Biochemist: The target is the tRNA threonylcarbamoyladenosine biosynthesis protein TsaE, from the Terrabacteria group: MVKEIEINSESEMIALGKRIGCLLERNMVIALTGDLGAGKTTLTKGIGQALEVKTTINSPTFTILKIHSGTMPLYHMDVYRINPESGDDYLEEYFEKDGVAVVEWAENIAYLLPDSLLKIDIKNLGGTKRLVVLSATDPKYGKIIESVIK

The starting design is a 67-residue minibinder: PPPELSKEARKAVIRAGAPPEPGETDEDVAARIREALLLMRADGASDEDLLREGREMLRDYAEYKAQ

Computed backbone of the complex, before any changes:
Amino acid sequence: MVKEIEINSESEMIALGKRIGCLLERNMVIALTGDLGAGKTTLTKGIGQALEVKTTINSPTFTILKIHSGTMPLYHMDVYRINPESGDDYLEEYFEKDGVAVVEWAENIAYLLPDSLLKIDIKNLGGTKRLVVLSATDPKYGKIIESVIK
Amino acid sequence: PPPELSKEARKAVIRAGAPPEPGETDEDVAARIREALLLMRADGASDEDLLREGREMLRDYAEYKAQ
């Protein structure tokens, strides 16, 4: 399933993240792609709000992974600096650690990602406008996509 | 670019920034943060990186405690 939604502001991106976050279950994985400044971390802040995360959500570019406490753990990854030779296979454990994983720059660890995931690509349309492309092959994410595009 | 941290240092930093485990004291959390910073320094992290990451770990801990 592939669906698109146009987002016209930062607050709309946060709201989209909240709608997604309200539907997430343990061990779900969200793979975020898009250029720098496209809104990946903004969407993640919205997910964090739905999970009642109280700690500050910033992209963990230096540390790679940040763990937030909420209604379930939020494993926020930024793998921009990672390549297959980096030895970061330990990241894979967090996909099954009874929380939700959000992976910015997910293409860099495609070899570690589960086949079952929600892919979100954020395209810059200029100004505050974004095109958010949601895709998944697993029906559990397809239900989420159908729910949030309405 | 920031220095590439060893796998050991990255794991320590992740744990240092994580929510406290049940039964962890302030002293236990401070020890985890100190260990992570020492490992970062051993891997060549600058004083600026150490200060930034250390302040972030302490802020996260303070925010968790306020909940």

What is the site like?

Structural biologist: It consists mostly of target loops, around T55 to I64 and R81 to D88, along with strand residues L65 to I67 and Y90 on a helix. Every structure and every effect on binding here is computed, not measured.

Biochemist: What does the binder swap E4P do?

Structural biologist: Predicted binding is essentially unchanged. Proline removes a charge and restricts this loop's backbone, but neither version docks reliably. The starting design remains the current lead.

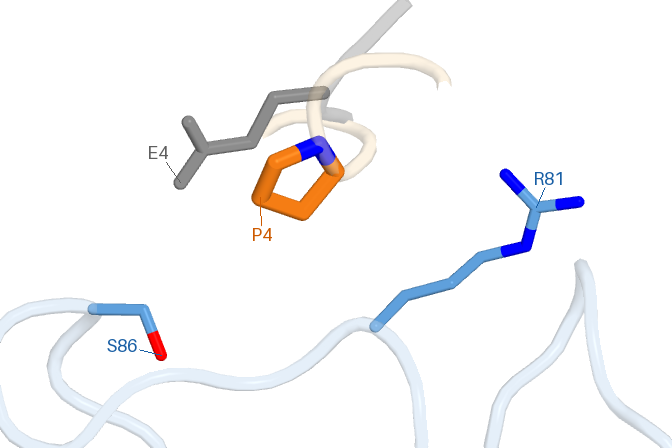
E4P near target R81 and S86, with the old side chain gray, the new one orange and target residues blue. These views use one predicted model apiece and draw its polar contacts as dashes; the text counts only contacts that most of the models share.

Biochemist: And R10S/K11S, in helix 1?

Structural biologist: It performs about the same in silico. Two long, positive side chains become small polar ones, and the binder still has no settled position. Neither swap is kept.

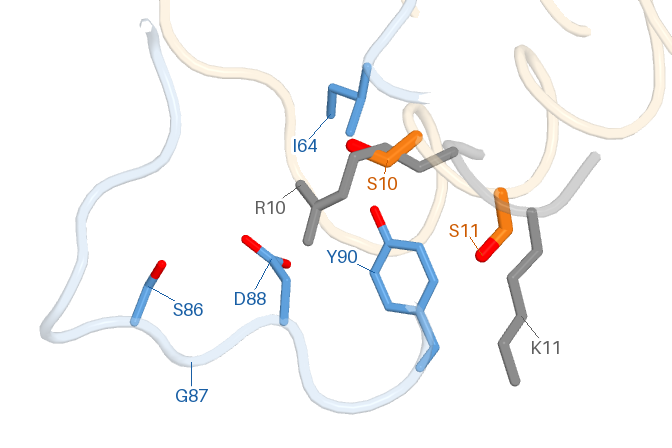
R10S/K11S with target I64, S86, G87, D88 and Y90.

Biochemist: What about A18N/R52P?

Structural biologist: That is predicted to stabilize the complex greatly, and it becomes the current lead. The binder now docks, although its loop residue N18 only grazes target I67, and P52 in helix 3 makes no consistent contact. These contacts don't explain so large a gain.

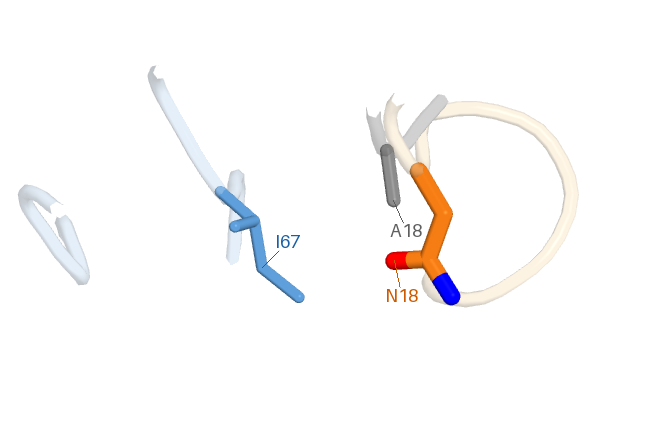
A18N beside target I67.

Biochemist: How does E63L/Q67V compare with that?

Structural biologist: Predicted binding is sharply reduced. In helix 3, binder E63 rests against target T55 and T56 and hydrogen-bonds to T56, including its backbone. Leucine keeps only the T55 contact. Binder position 67 is marginal either way, so the lost hydrogen bonds are the likelier cause.

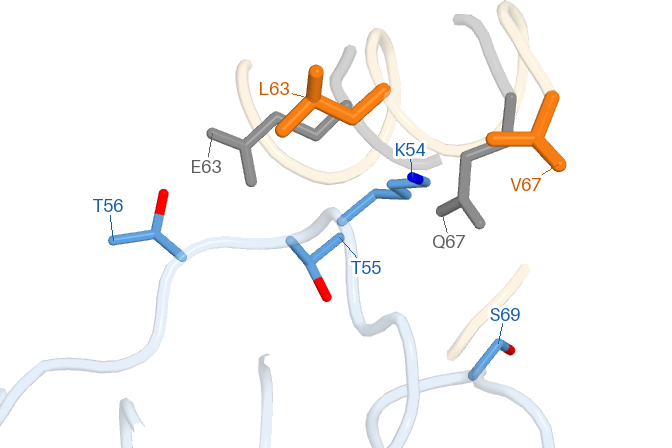
E63L/Q67V with target K54, T55, T56 and S69.

Biochemist: What happens with R15K/N18A?

Structural biologist: It underperforms badly in silico. Binder position 15 has no stable contact either way, and alanine at 18 brushes target I67 as asparagine did. Elsewhere, binder P2, K7 and R10 lose contacts with target T61, Y90 and I82, respectively, while other contacts form. The fit seems to shift, for no clear local reason.

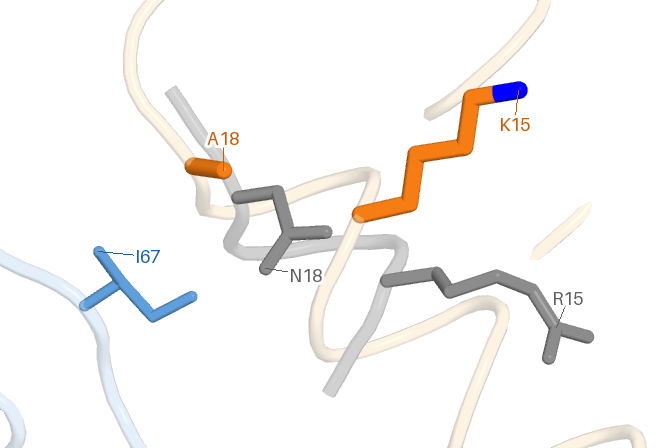
R15K/N18A with target I67.

Biochemist: And I14L/R59E?

Structural biologist: The pair is predicted to destabilize the complex severely, leaving no reliable docking. Binder I14 sat against target I64, L65 and Y90, a hydrophobic patch that leucine's different branching may fit poorly. Binder R59 lay against target T56, near the like charge of target K66. Reversing its charge looks attractive, but any benefit is hidden in this pair.

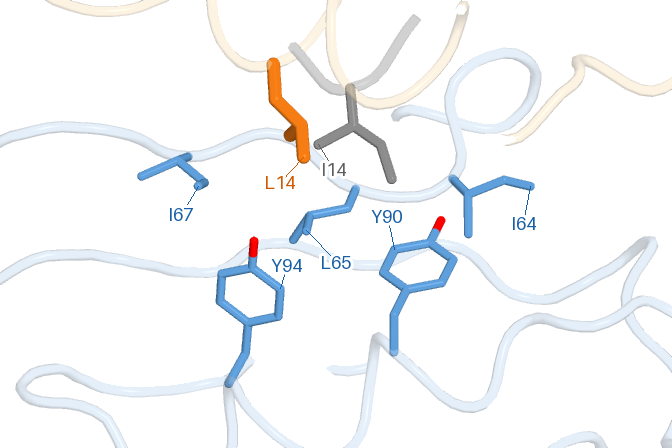
I14L among target I64, L65, I67, Y90 and Y94.

Biochemist: What does P3R do alone?

Structural biologist: Predicted binding falls steeply. Binder P3 lay on target F62 and made a backbone hydrogen bond to target R81. Arginine holds neither contact, and neighboring P2 leaves target T61. Proline's rigid, nonpolar ring probably helps seat this loop on the aromatic side chain.

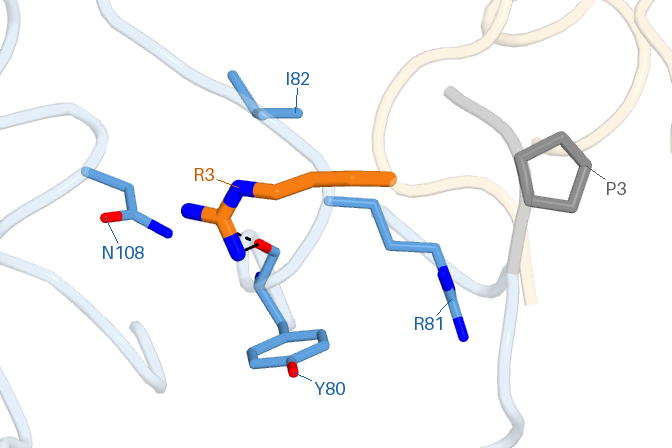
P3R near target Y80, R81, I82 and N108, with the old binder laid onto the new pose.

Biochemist: How about G17H/L51I?

Structural biologist: It outperforms the current lead in silico, so both swaps carry forward. In helix 1, histidine reaches target T63, packing and hydrogen-bonding where glycine had no side chain to offer. Binder V13 also shifts from target T63 to F62, and binder E56 loses a salt bridge to target K66. Binder position 51 has no lasting contact, so histidine is the likelier contributor, though it isn't isolated.

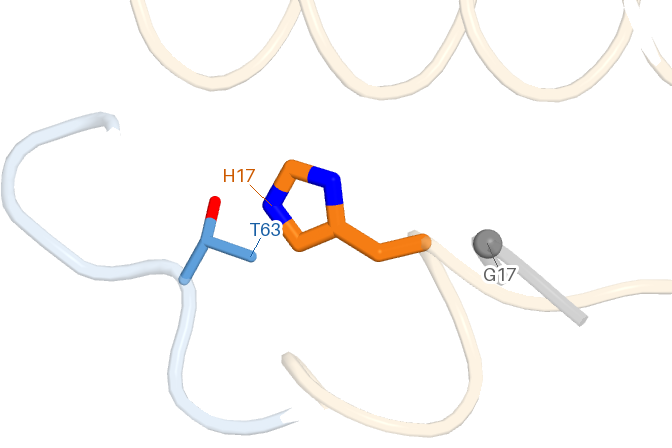
G17H beside target T63.

Biochemist: What comes of I14V/E63D?

Structural biologist: Predicted binding is reduced. Both side chains shorten by a carbon. Valine keeps target I64 and L65 but misses Y90, while aspartate keeps the hydrogen bonds to target T56 with less packing. Binder K7 also loses target G87 and Y90. Shorter reach at either position could be responsible.

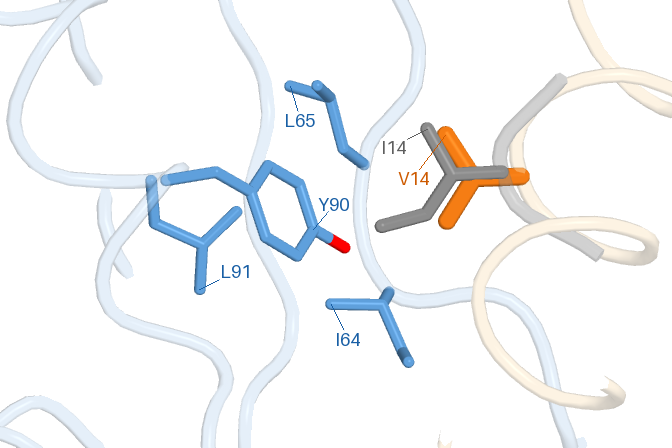
I14V with target I64, L65, Y90 and L91.

Biochemist: And E4Y/E53W?

Structural biologist: That variant falls far behind in silico and has no dependable placement. Binder E4 only skimmed target N83, but binder E53 hydrogen-bonded to the backbone of target F62 and T63 and to the T63 side chain. Bulky tryptophan cannot accept those bonds as a carboxylate does, which plausibly explains the loss.

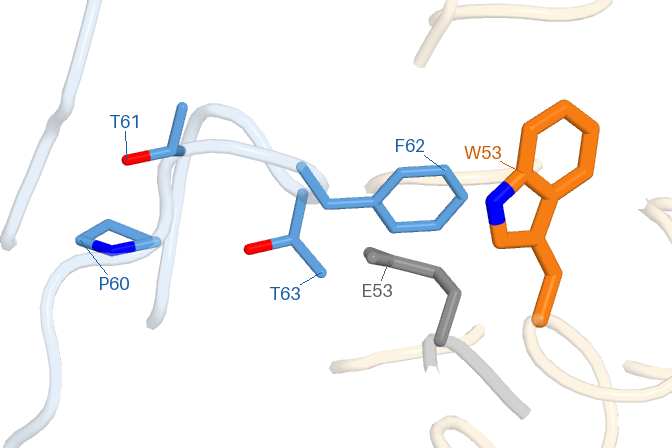
E53W beside target P60, T61, F62 and T63.

Biochemist: What about I14V/M40Y?

Structural biologist: Predicted binding is greatly reduced. This time valine retains the hydrophobic patch and adds target Y94, and tyrosine in helix 2 meets target F62 as methionine did. However, binder P3 and V13 lose F62. The larger ring may disturb the residues around it, though the swaps aren't separated here.

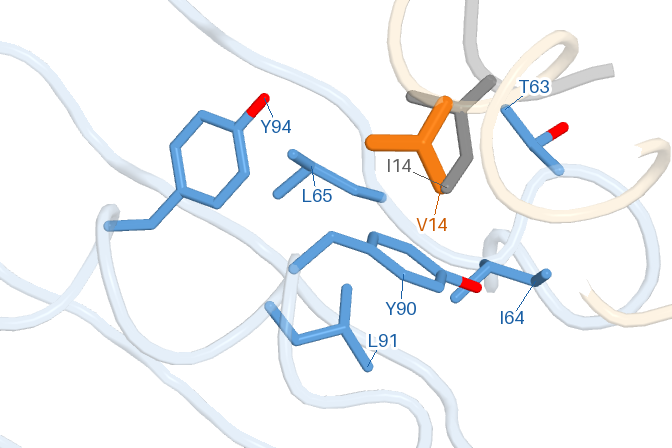
I14V with target T63, I64, L65, Y90, L91 and Y94.

Biochemist: How does K11Y/R59L fare?

Structural biologist: It underperforms in silico. Binder K11 leaned on target Y90, and binder R59 on target T56, and neither replacement keeps its contact. Long, flexible charged side chains can supply packing too, and may reach surfaces that these more hydrophobic ones miss.

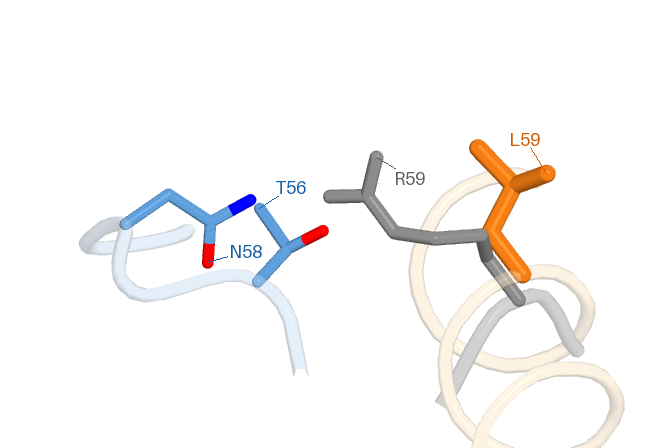
R59L near target T56 and N58.

Biochemist: And R32S, in helix 2?

Structural biologist: Predicted binding is improved, making this the current lead. Neither arginine nor serine touches the target consistently, so the contacts offer no explanation.

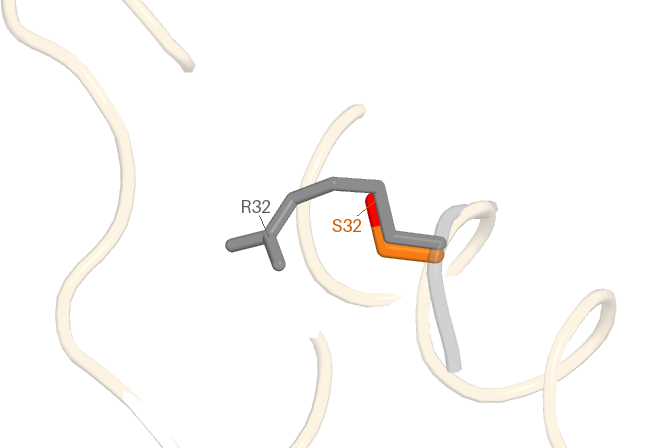
R32S, with no target residue close enough to be drawn.

Biochemist: What does L5F/E53N do?

Structural biologist: It is predicted to destabilize the complex strongly. Both positions still touch target F62, but asparagine loses glutamate's hydrogen bonds to target F62 and T63. As with tryptophan, this suggests that glutamate's length and charge matter, although phenylalanine may also disturb the binder's opening loop, where P2 and P3 lose contacts.

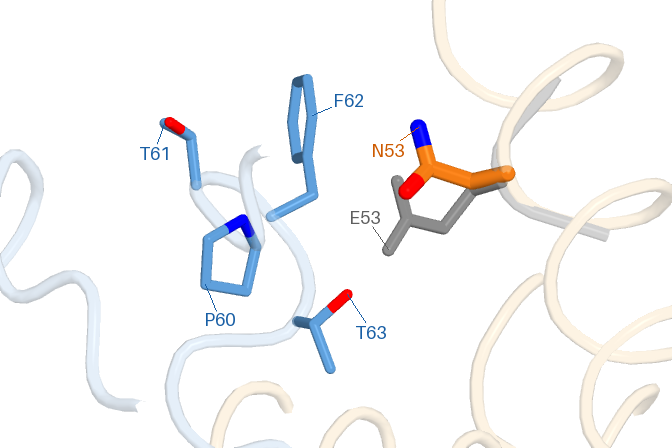
E53N beside target P60, T61, F62 and T63.

Biochemist: What about N18V/P19M?

Structural biologist: Predicted binding drops a long way. In the current lead, binder N18 now hydrogen-bonds to the backbone of target L65 and I67 and lies against K66 and I67. Valine keeps only the I67 packing, while binder position 19 stays peripheral. An amide seems well suited to this strand's backbone, consistent with the earlier variant containing N18A.

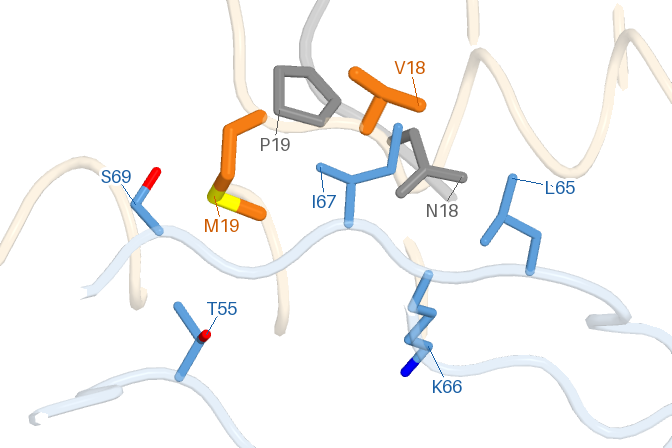
N18V/P19M with target T55, L65, K66, I67 and S69.

Biochemist: And L5T/D60E?

Structural biologist: It underperforms by a wide margin in silico. Glutamate preserves binder D60's salt bridge to target K66, but the smaller, polar threonine gives up leucine's contact with target F62. Binder P2 and P3 lose packing too, so a loosened opening loop is the more plausible cause.

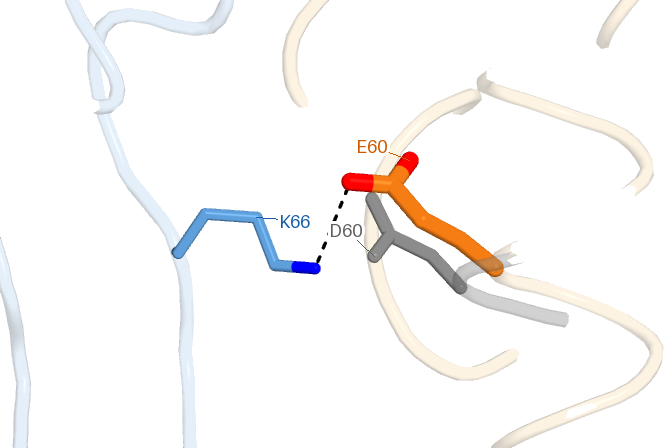
D60E beside target K66.

Biochemist: How does R10T/K11F turn out?

Structural biologist: Predicted binding is much reduced, and the docking becomes uncertain. Binder R10 lay against target I64 and I82, hydrogen-bonded to the S86 backbone and formed a salt bridge with D88. Threonine is probably too short for that role and lacks the charge, and replacing binder K11 at target Y90 may add to the cost. Serines here made no difference earlier, presumably because there was no settled interface to lose.

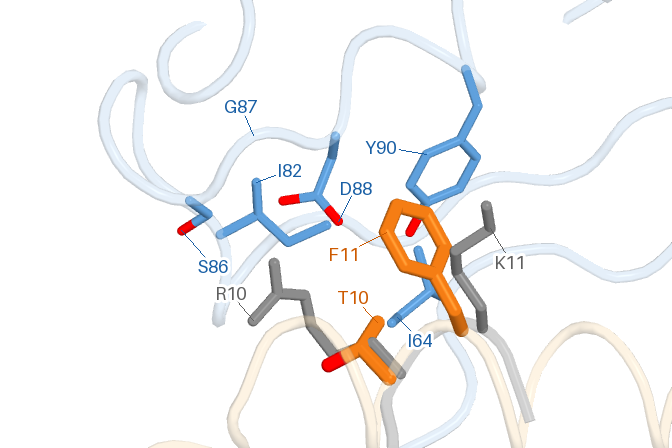
R10T/K11F laid onto the earlier design's pose, with target I64, I82, S86, G87, D88 and Y90.

Biochemist: What about D49L/R59T?

Structural biologist: These helix 3 swaps are predicted to destabilize the complex greatly. Leucine touches target F62 as aspartate did, while threonine loses target T56. Binder P2 and P3 also lose packing, and H17 loses its hydrogen bond to target T63. Either swap could be shifting the fit.

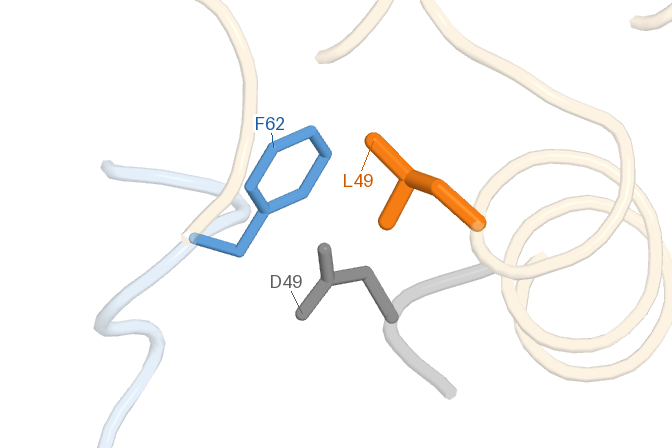
D49L beside target F62.

Biochemist: Which design comes out best overall?

Structural biologist: The one carrying G17H/A18N/R32S/L51I/R52P, which far outperforms the start in silico and has a confidently predicted interface: PPPELSKEARKAVIRAHNPPEPGETDEDVAASIREALLLMRADGASDEDLIPEGREMLRDYAEYKAQ

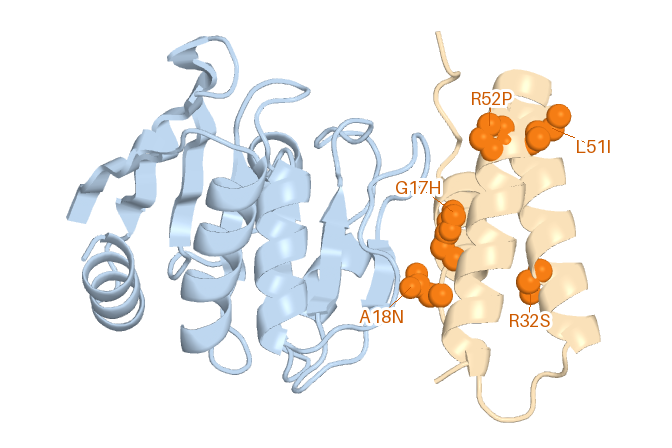
The final complex, with the target pale blue, the binder pale orange and side chains that differ from the start as orange spheres.

Biochemist: So what does this target want from a binder?

Structural biologist: The predictions favor two areas of packing. Target F62 is surrounded by the binder's nonpolar P2, P3, L5, V13 and M40, together with D49 and E53. Target I64, L65 and Y90 take an isoleucine at binder position 14, with binder lysines K7 and K11 also against Y90.

Around these, they favor polar side chains that reach the target's backbone: binder E53 to F62 and T63, binder N18 to L65 and I67, binder E63 to T56, and binder R10 to S86. Binder H17 adds a hydrogen bond to target T63, while binder R10 and D60 pair with the opposite charges of target D88 and K66.

They disfavor trading those hydrogen-bonding groups for hydrophobic ones, putting arginine at binder position 3, resizing the residues around target F62, and shortening binder R10, I14 or R59. Most of that evidence comes from paired swaps, so individual preferences remain inferences. The predicted gain from R32S shows that positions outside the interface can matter too.